Scientist: The target is a histidine kinase from Chloroflexota, possibly just one domain of it, and the binder is an 86-residue minibinder.

Target: MIANSPDSQPVNLKRKAVHAKDATILIVEDNPSNFVLMARMLAYMGVQRCEWKTSGWQVVEFADTLPQVYLILMDIRLPYEDGYAALKKLRDHPRLTDTMVVAVTAEASSEQMAKARAAGFDGFIGKPLDPDKFPDQISRLLRGEEVWELGTR

Starting binder: MDEFERLIEELKRVLSPEQREKLLAEAFRIVWSSLISEDDGEEILKEFVREIARKHGFSPEKEEKVKDIILKMFRVLFYLIFEGER

Here is the predicted structure of the unmutated complex.
């Protein structure tokens, strides 16, 4: 018998799990290279509903026109309205308040991660995105787990 | 990627930021749907451009220019996402 370890922790499930084919994922990103990289990785993973906005402007209105959005991958630094302002509006919306919102940002420091957590993001992924790690990061998010990773430098 | 970025810059010269964002979002949605459904994505996108042109009062010349740019972008985006280097 394997003894129960007091160090064992339950998986921190933020949301119900969803299969990639059933998830609606929104990318909020103004940089074309970062957008294409994310889109390619999501396509490889079999995501069947993927949407794109180039700014935080009216992200709530856009998301509200979609089937229930499961995950928003959102750059904190966006034109017109930054990711923190967009998050606040999402959290105030009755259909979208429980949507997973993950910060994807070049400003990946422990200080910025703590700020994002305090603001109510459900995760944090530092840029540049690592193609070897990103599929696993998305898989964990689709299982309802939070992802908090600075990345390498 | 150079071609994708160049086409975005062309759109910036003819569309407002709001018009550009709507068109890019719709083009991407149609590219994504084309993988799944194999419907005529280019024809759907042409219709969307016609609708935007009517809503915002584009001249026929502007409508054709926007249509040309976005159809090129549709093809490049499909390649970059689904057929790019491995």
């Amino acid at each position: 018998m394997i003894a129960n370890s007091p160090d064992s922790q339950p998986v921190n499930l933020k949301r119900k799990a969803v299969h990639a084919k059933d998830a609606t994922i929104l990318i909020v990103e103004d940089n074309p290279s970062n957008f294409v990289l994310m889109a390619r990785m999501l396509a490889y993973m079999g995501v069947q509903r993927c949407e794109w906005k180039t700014s935080g402007w009216q992200v709530v209105e856009f998301a509200d026109t979609l089937p229930q959005v499961y995950l928003i991958l959102m750059d904190i630094r966006l034109p017109y309205e930054d990711g923190y302002a967009a998050l606040k509006k999402l959290r105030d919306h009755p259909r979208l308040t429980d949507t997973m919102v993950v910060a994807v940002t070049a400003e990946a420091s422990s200080e910025q991660m703590a700020k994002a957590r305090a603001a109510g993001f459900d995760g944090f992924i530092g840029k540049p995105l690592d193609p070897d790690k990103f599929p696993d990061q998305i898989s964990r998010l689709l299982r309802g787990e939070e992802v908090w990773e600075l990345g390498t430098r | 990627m150079d071609e994708f970025e160049r086409l975005i810059e062309e759109l910036k010269r003819v569309l407002s930021p709001e018009q550009r964002e709507k068109l890019l979002a719709e083009a991407f949605r149609i590219v994504w749907s084309s993988l799944i459904s194999e419907d005529d994505g280019e024809e759907i996108l042409k219709e969307f451009v016609r609708e935007i042109a009517r809503k915002h009062g584009f001249s026929p010349e502007k409508e054709e220019k926007v249509k040309d740019i976005i159809l090129k972008m549709f093809r490049v985006l499909f390649y970059l996402i689904f057929e790019g280097e491995r």

Where is the site?

Colleague: It spans the target's helix from Pro32 to Tyr44 and the neighboring strand from Arg49 to Lys53. The binder meets it with helices 1, 2 and 4. These structures and binding effects, however plausible, are computed rather than measured.

Scientist: Do the binder mutations W32F and L80M compromise recognition?

Colleague: Yes, predicted recognition suffers. Phe32 occupies the same hollow around target Ala39, Leu42 and Ala43, but lacks tryptophan's ring NH and loses the hydrogen bonds to the Val47 and Gln48 backbone. That may be the cost, since Met80 keeps leucine's contacts.

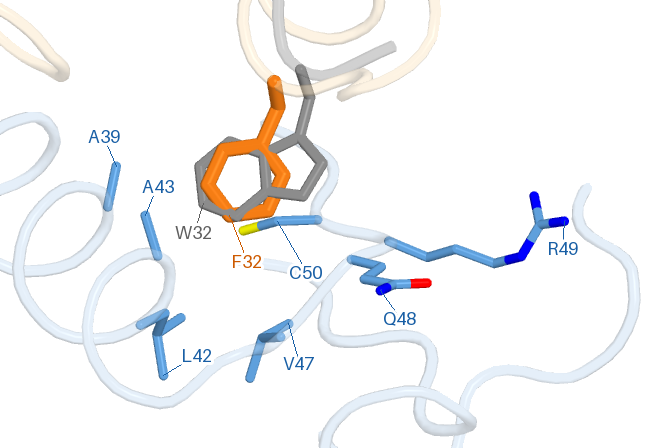
W32F beside target Leu42, Val47 and Gln48, with the old side chain gray, the new orange and the target blue. In every panel, a dashed line is a polar contact in that particular model; a bond that most other predictions lack is treated as absent in the text.

Scientist: True or false: E5I, L24I and F28I strengthen binding.

Colleague: False; predicted binding gets far weaker. The binder's Phe28 lies against target Phe35, Ala39 and Cys50 through Trp52, whereas the shorter Ile28 reaches only Phe35. Ile24 still meets target Trp52, but Ile5 cannot hydrogen-bond to target Ser33.

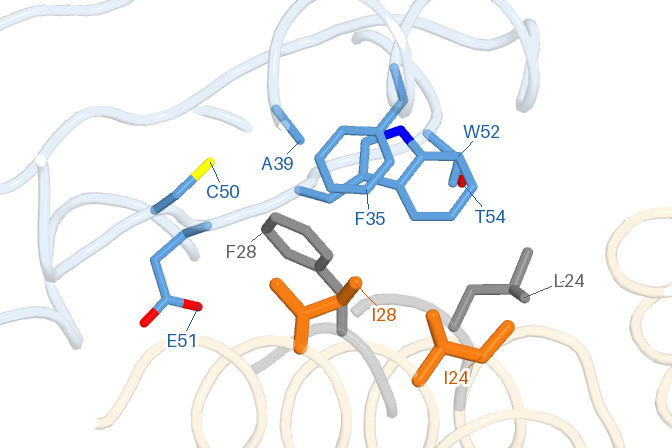
F28I and L24I near target Phe35 and Trp52.

Scientist: If F4L and E9R were the only differences, would binding remain the same?

Colleague: Yes, it is expected to stay about level. Leu4 keeps target Pro32 while letting go of Val36 and Trp52, so those contacts seem dispensable. Neither residue at binder position 9 steadily touches the target.

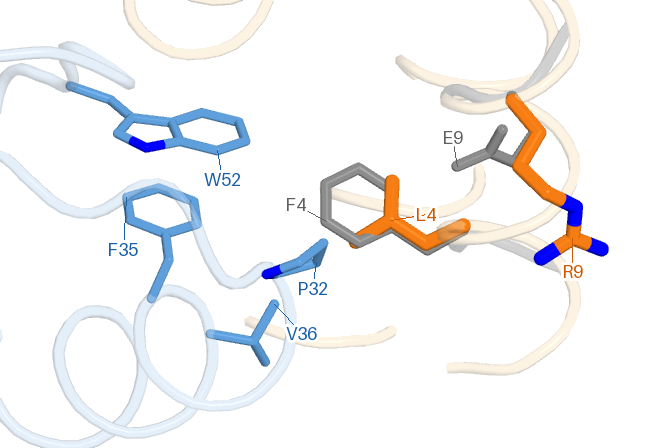
F4L and E9R with target Pro32, Val36 and Trp52.

Scientist: Would F28L and E85Q make the binder better?

Colleague: Probably not; the prediction is much worse. Leu28 misses target Ala39 and Cys50, suggesting that it underfills the ring's space. Gln85 also trades a hydrogen bond with target Arg40 for contact with Tyr44.

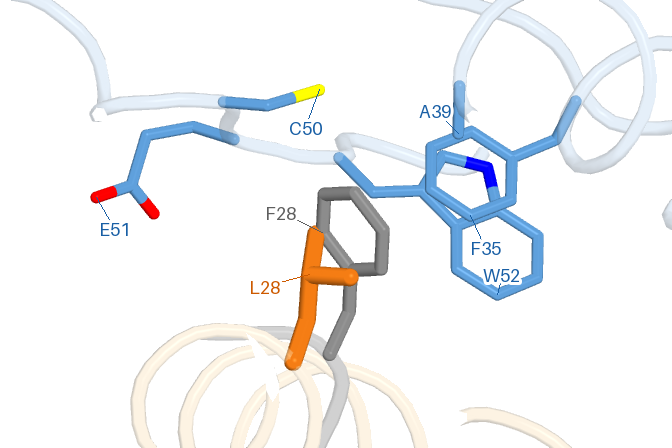
F28L among target Phe35, Ala39, Cys50 and Trp52.

Scientist: Is binding lower or higher after F4W, E21P and L24R?

Colleague: Far lower, by prediction, and the variant has no reliable placement. Proline cannot reproduce Glu21's polar bonds to target Lys53, Thr54 and Ser55, and arginine puts charge where leucine meets target Trp52. Either could matter, as could Trp4's bulk.

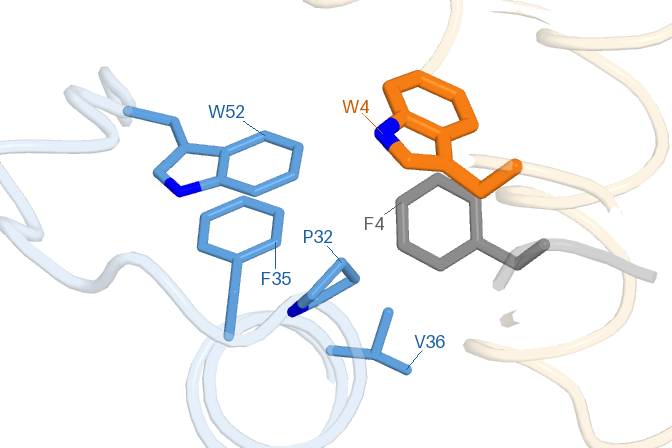
F4W with target Pro32, Val36 and Trp52.

Scientist: What would you expect F4R and L24F to do to binding, if anything?

Colleague: Probably weaken it greatly. Again the binding mode is uncertain. Both original residues touch target Trp52, and adding charge and bulk there may disrupt the fit.

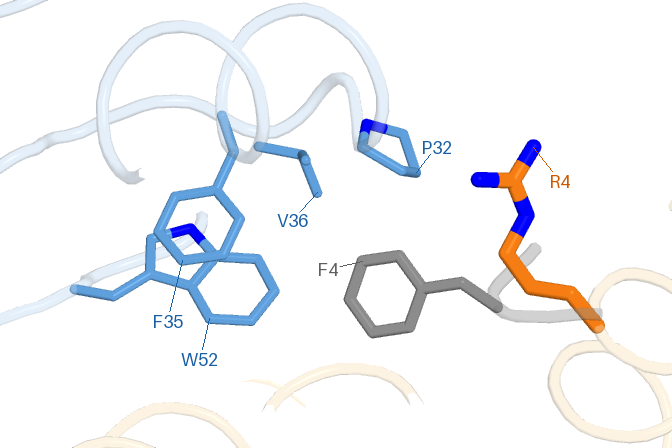
F4R near target Pro32 and Trp52, with the variant laid onto the earlier design's pose.

Scientist: Do I81Q and R86L compromise recognition?

Colleague: Yes, severely in the prediction. Ile81 rests on target Ala39 and Arg40, while polar Gln81 finds no lasting contact. Leu86 loses only a glancing touch on that arginine, so I suspect the lost hydrophobic packing.

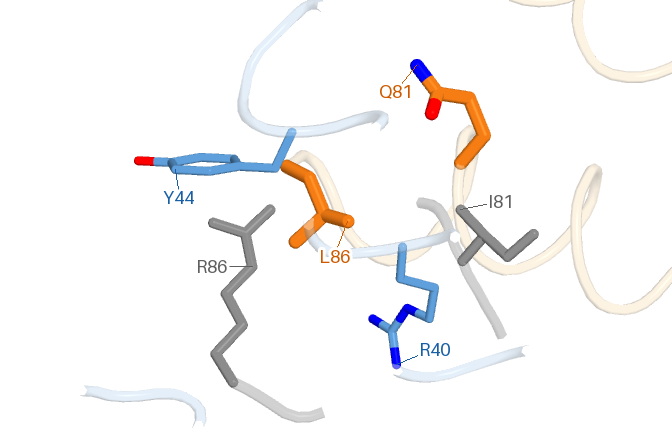
I81Q and R86L near target Arg40 and Tyr44, with the old binder laid onto the new pose.

Scientist: True or false: F4Q and I8F strengthen binding.

Colleague: False; predicted binding is essentially unchanged. Both new residues still touch target Pro32. Gln4 gives up target Val36 and Trp52 but hydrogen-bonds to Ser33, while the binder's Met1 loses its contacts. This edge seems able to rearrange.

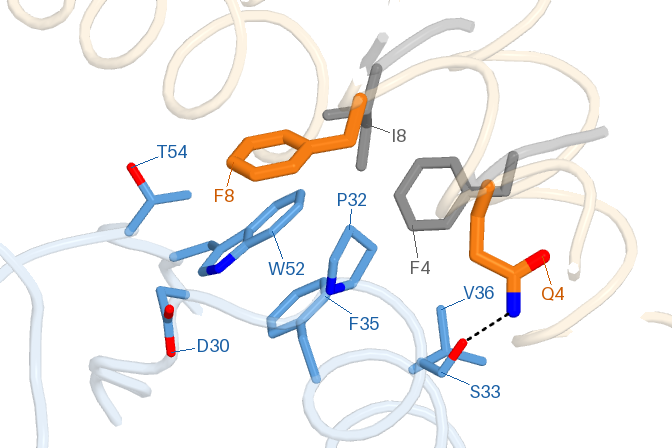
F4Q and I8F beside target Pro32 and Ser33.

Scientist: With only E21M and A25Y changed, would binding remain the same?

Colleague: No, it is predicted to fall sharply. Met21 touches target Pro32, Trp52 and Thr54 but forfeits glutamate's salt bridge and hydrogen bonds. Tyr25 merely grazes target Phe62, where alanine sits snugly, so it may be too large.

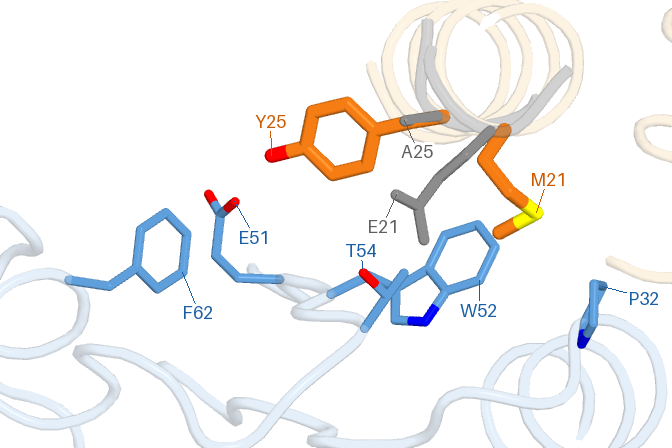
E21M and A25Y near target Trp52, Thr54 and Phe62, with the old binder laid onto the new pose.

Scientist: Would A25R and L77V make the binder better?

Colleague: Probably not; it looks far worse. Arg25 keeps contact with target Phe62 but brings positive charge near Lys53, a likely repulsion. Val77 loses leucine's faint contact with target Phe35 and Val36.

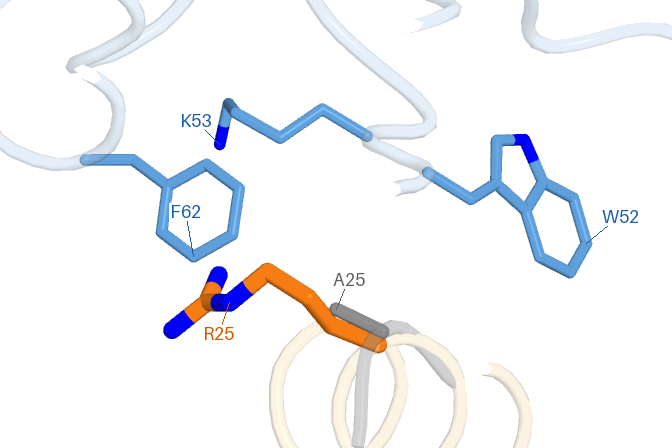
A25R near target Lys53 and Phe62.

Scientist: Is binding lower or higher after A25S and S37Y?

Colleague: Higher, by prediction, so this becomes the best design so far. Ser25 stays against target Phe62 and adds a hydrogen bond to the Trp52 backbone. Binder position 37 has no steady target contact either way, making the small hydroxyl-bearing serine the likelier cause, though it is not tested alone.

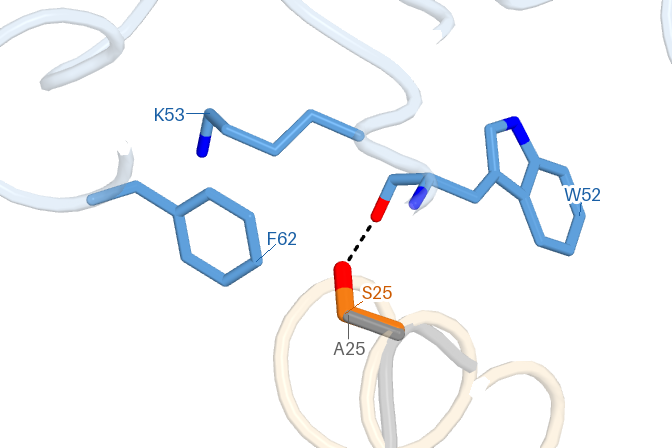
A25S beside target Trp52 and Phe62.

Scientist: Building on that, what would you expect from P17E, E21D and L80H?

Colleague: Probably weaker binding. Glu17 adds a hydrogen bond to target Tyr80. The shorter Asp21 keeps target Lys53 and Thr54 but no longer reaches Ser55. His80 makes a backbone hydrogen bond to target Arg40 but loses leucine's packing on Val36. The variant is dropped.

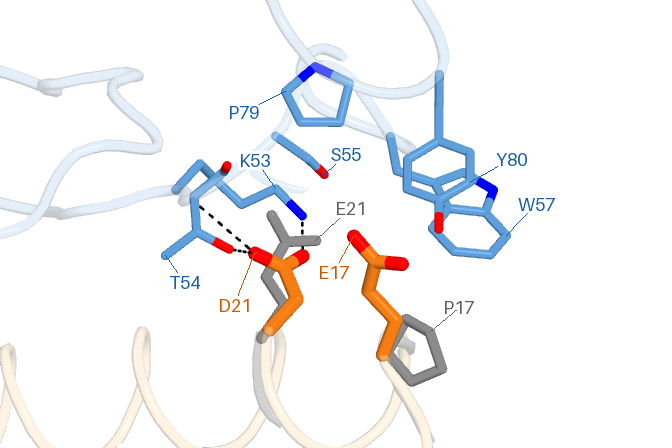
E21D and P17E with target Lys53, Ser55 and Tyr80.

Scientist: Do M1L, F28L and E85D compromise recognition?

Colleague: Yes, predicted recognition drops steeply. Leu1 loses target Pro32, Asp85 loses the hydrogen bond to target Arg40, and Leu28 again misses target Ala39. Every replacement of the binder's Phe28 accompanies a large loss, which points to the ring, although other mutations always come along.

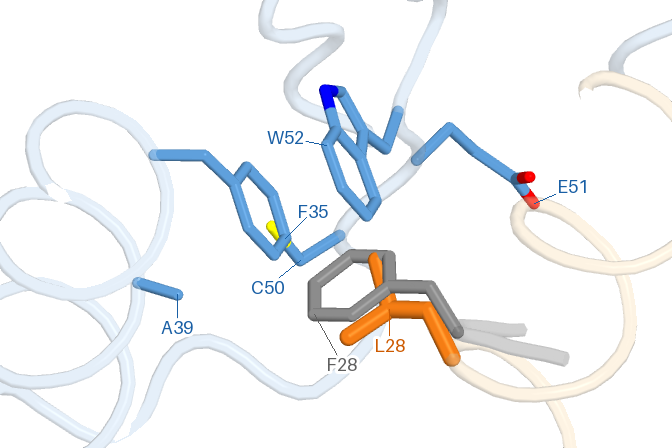
F28L with target Phe35, Ala39 and Trp52.

Scientist: True or false: E5M, I81W and G84Q strengthen binding.

Colleague: False; modelled binding gets weaker. Trp81 extends its packing to target Val36 and Ala43, and Gln84 hydrogen-bonds to target Arg40. However, Met5 leaves target Pro32, and the binder's Met1 loses target Ser33 and Val36. Gains at one end may unsettle the other.

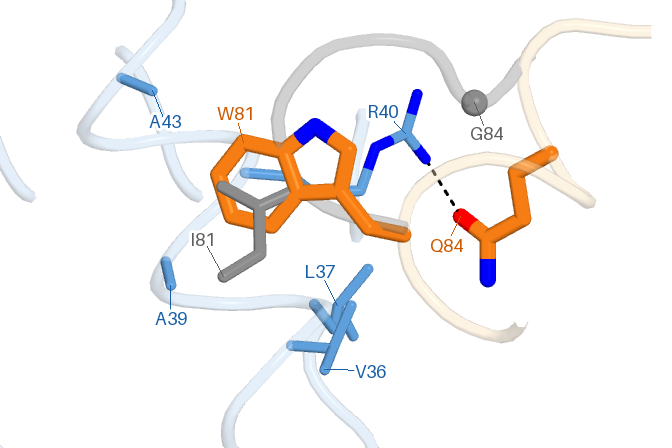
I81W and G84Q along target Val36, Arg40 and Ala43.

Scientist: If E21Y and L24H were the only differences from the best design so far, would binding remain the same?

Colleague: No, a large decrease is predicted. Tyr21 only brushes target Thr54 and Tyr80, abandoning glutamate's polar network. His24 still touches target Trp52 and adds Thr54, but is more polar than leucine.

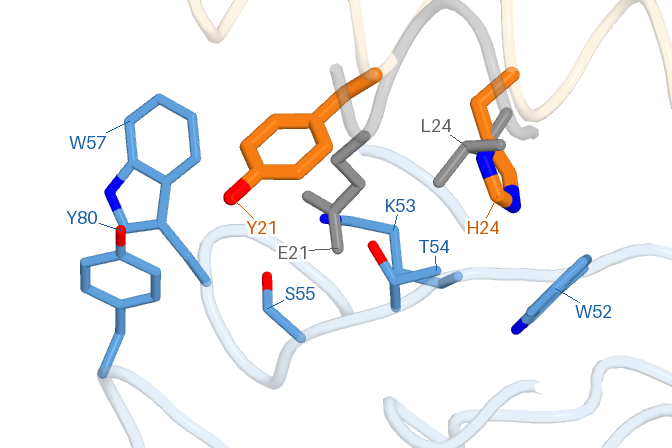
E21Y and L24H near target Trp52, Lys53, Thr54 and Ser55.

Scientist: Would I36F, G84A and E85I make the binder better?

Colleague: Probably, yes; it becomes the best design so far. Phe36 keeps contact with target Gln48, Ala84 settles against target Arg40, and Ile85 exchanges a hydrogen bond to that arginine for packing on Ala43. Added nonpolar contact and alanine's preference for helices could both help, but their shares are unknown.

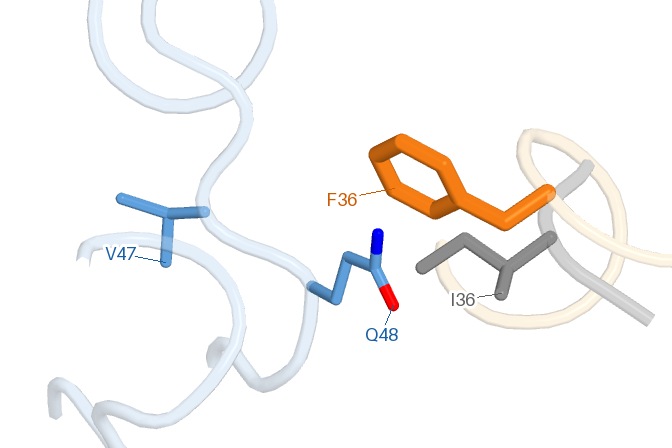
I36F beside target Val47 and Gln48.

Scientist: From there, is binding lower or higher after E5K, E21D and L80H?

Colleague: Lower, as predicted here. Lys5 preserves the contacts with target Pro32 and Ser33, while Asp21 again misses target Ser55 and His80 loses target Val36. That pair appears in two weaker variants, but never separately.

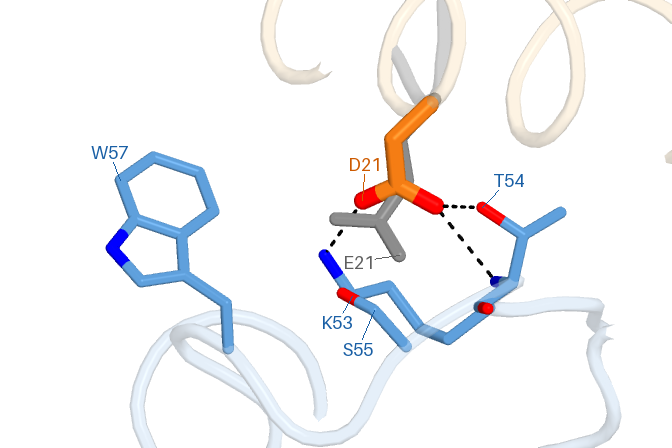
E21D with target Lys53, Thr54 and Ser55.

Scientist: Which design is best overall, and what does this target want?

Colleague: The best carries A25S, I36F, S37Y, G84A and E85I. It is predicted to bind far better than the start, with a confidently modelled interface.

Final binder: MDEFERLIEELKRVLSPEQREKLLSEAFRIVWSSLFYEDDGEEILKEFVREIARKHGFSPEKEEKVKDIILKMFRVLFYLIFEAIR

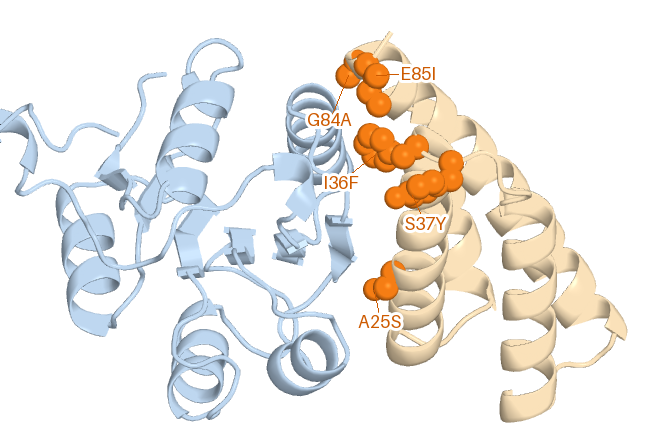
The final complex, with the target pale blue, the binder pale orange and side chains that differ from the start as orange spheres.

Colleague: Although no mutation is tested alone, the predictions favor an aromatic center on binder helix 2: Phe28 spanning the target's helix and strand, and Trp32 combining packing with backbone hydrogen bonds. They favor Glu21, long enough to link target Lys53, Thr54 and Ser55, with Leu24 against target Trp52 and a small residue such as serine at binder position 25. On helix 4, they favor nonpolar Leu80, Ile81, Ala84 and Ile85 along the target's helix from Val36 to Ala43.

Helix 1 tolerates some variation at positions 4, 8 and 9. The predictions argue against shrinking the central aromatics, replacing Glu21, putting bulk or positive charge at binder positions 24 and 25, and making binder positions 80 and 81 polar.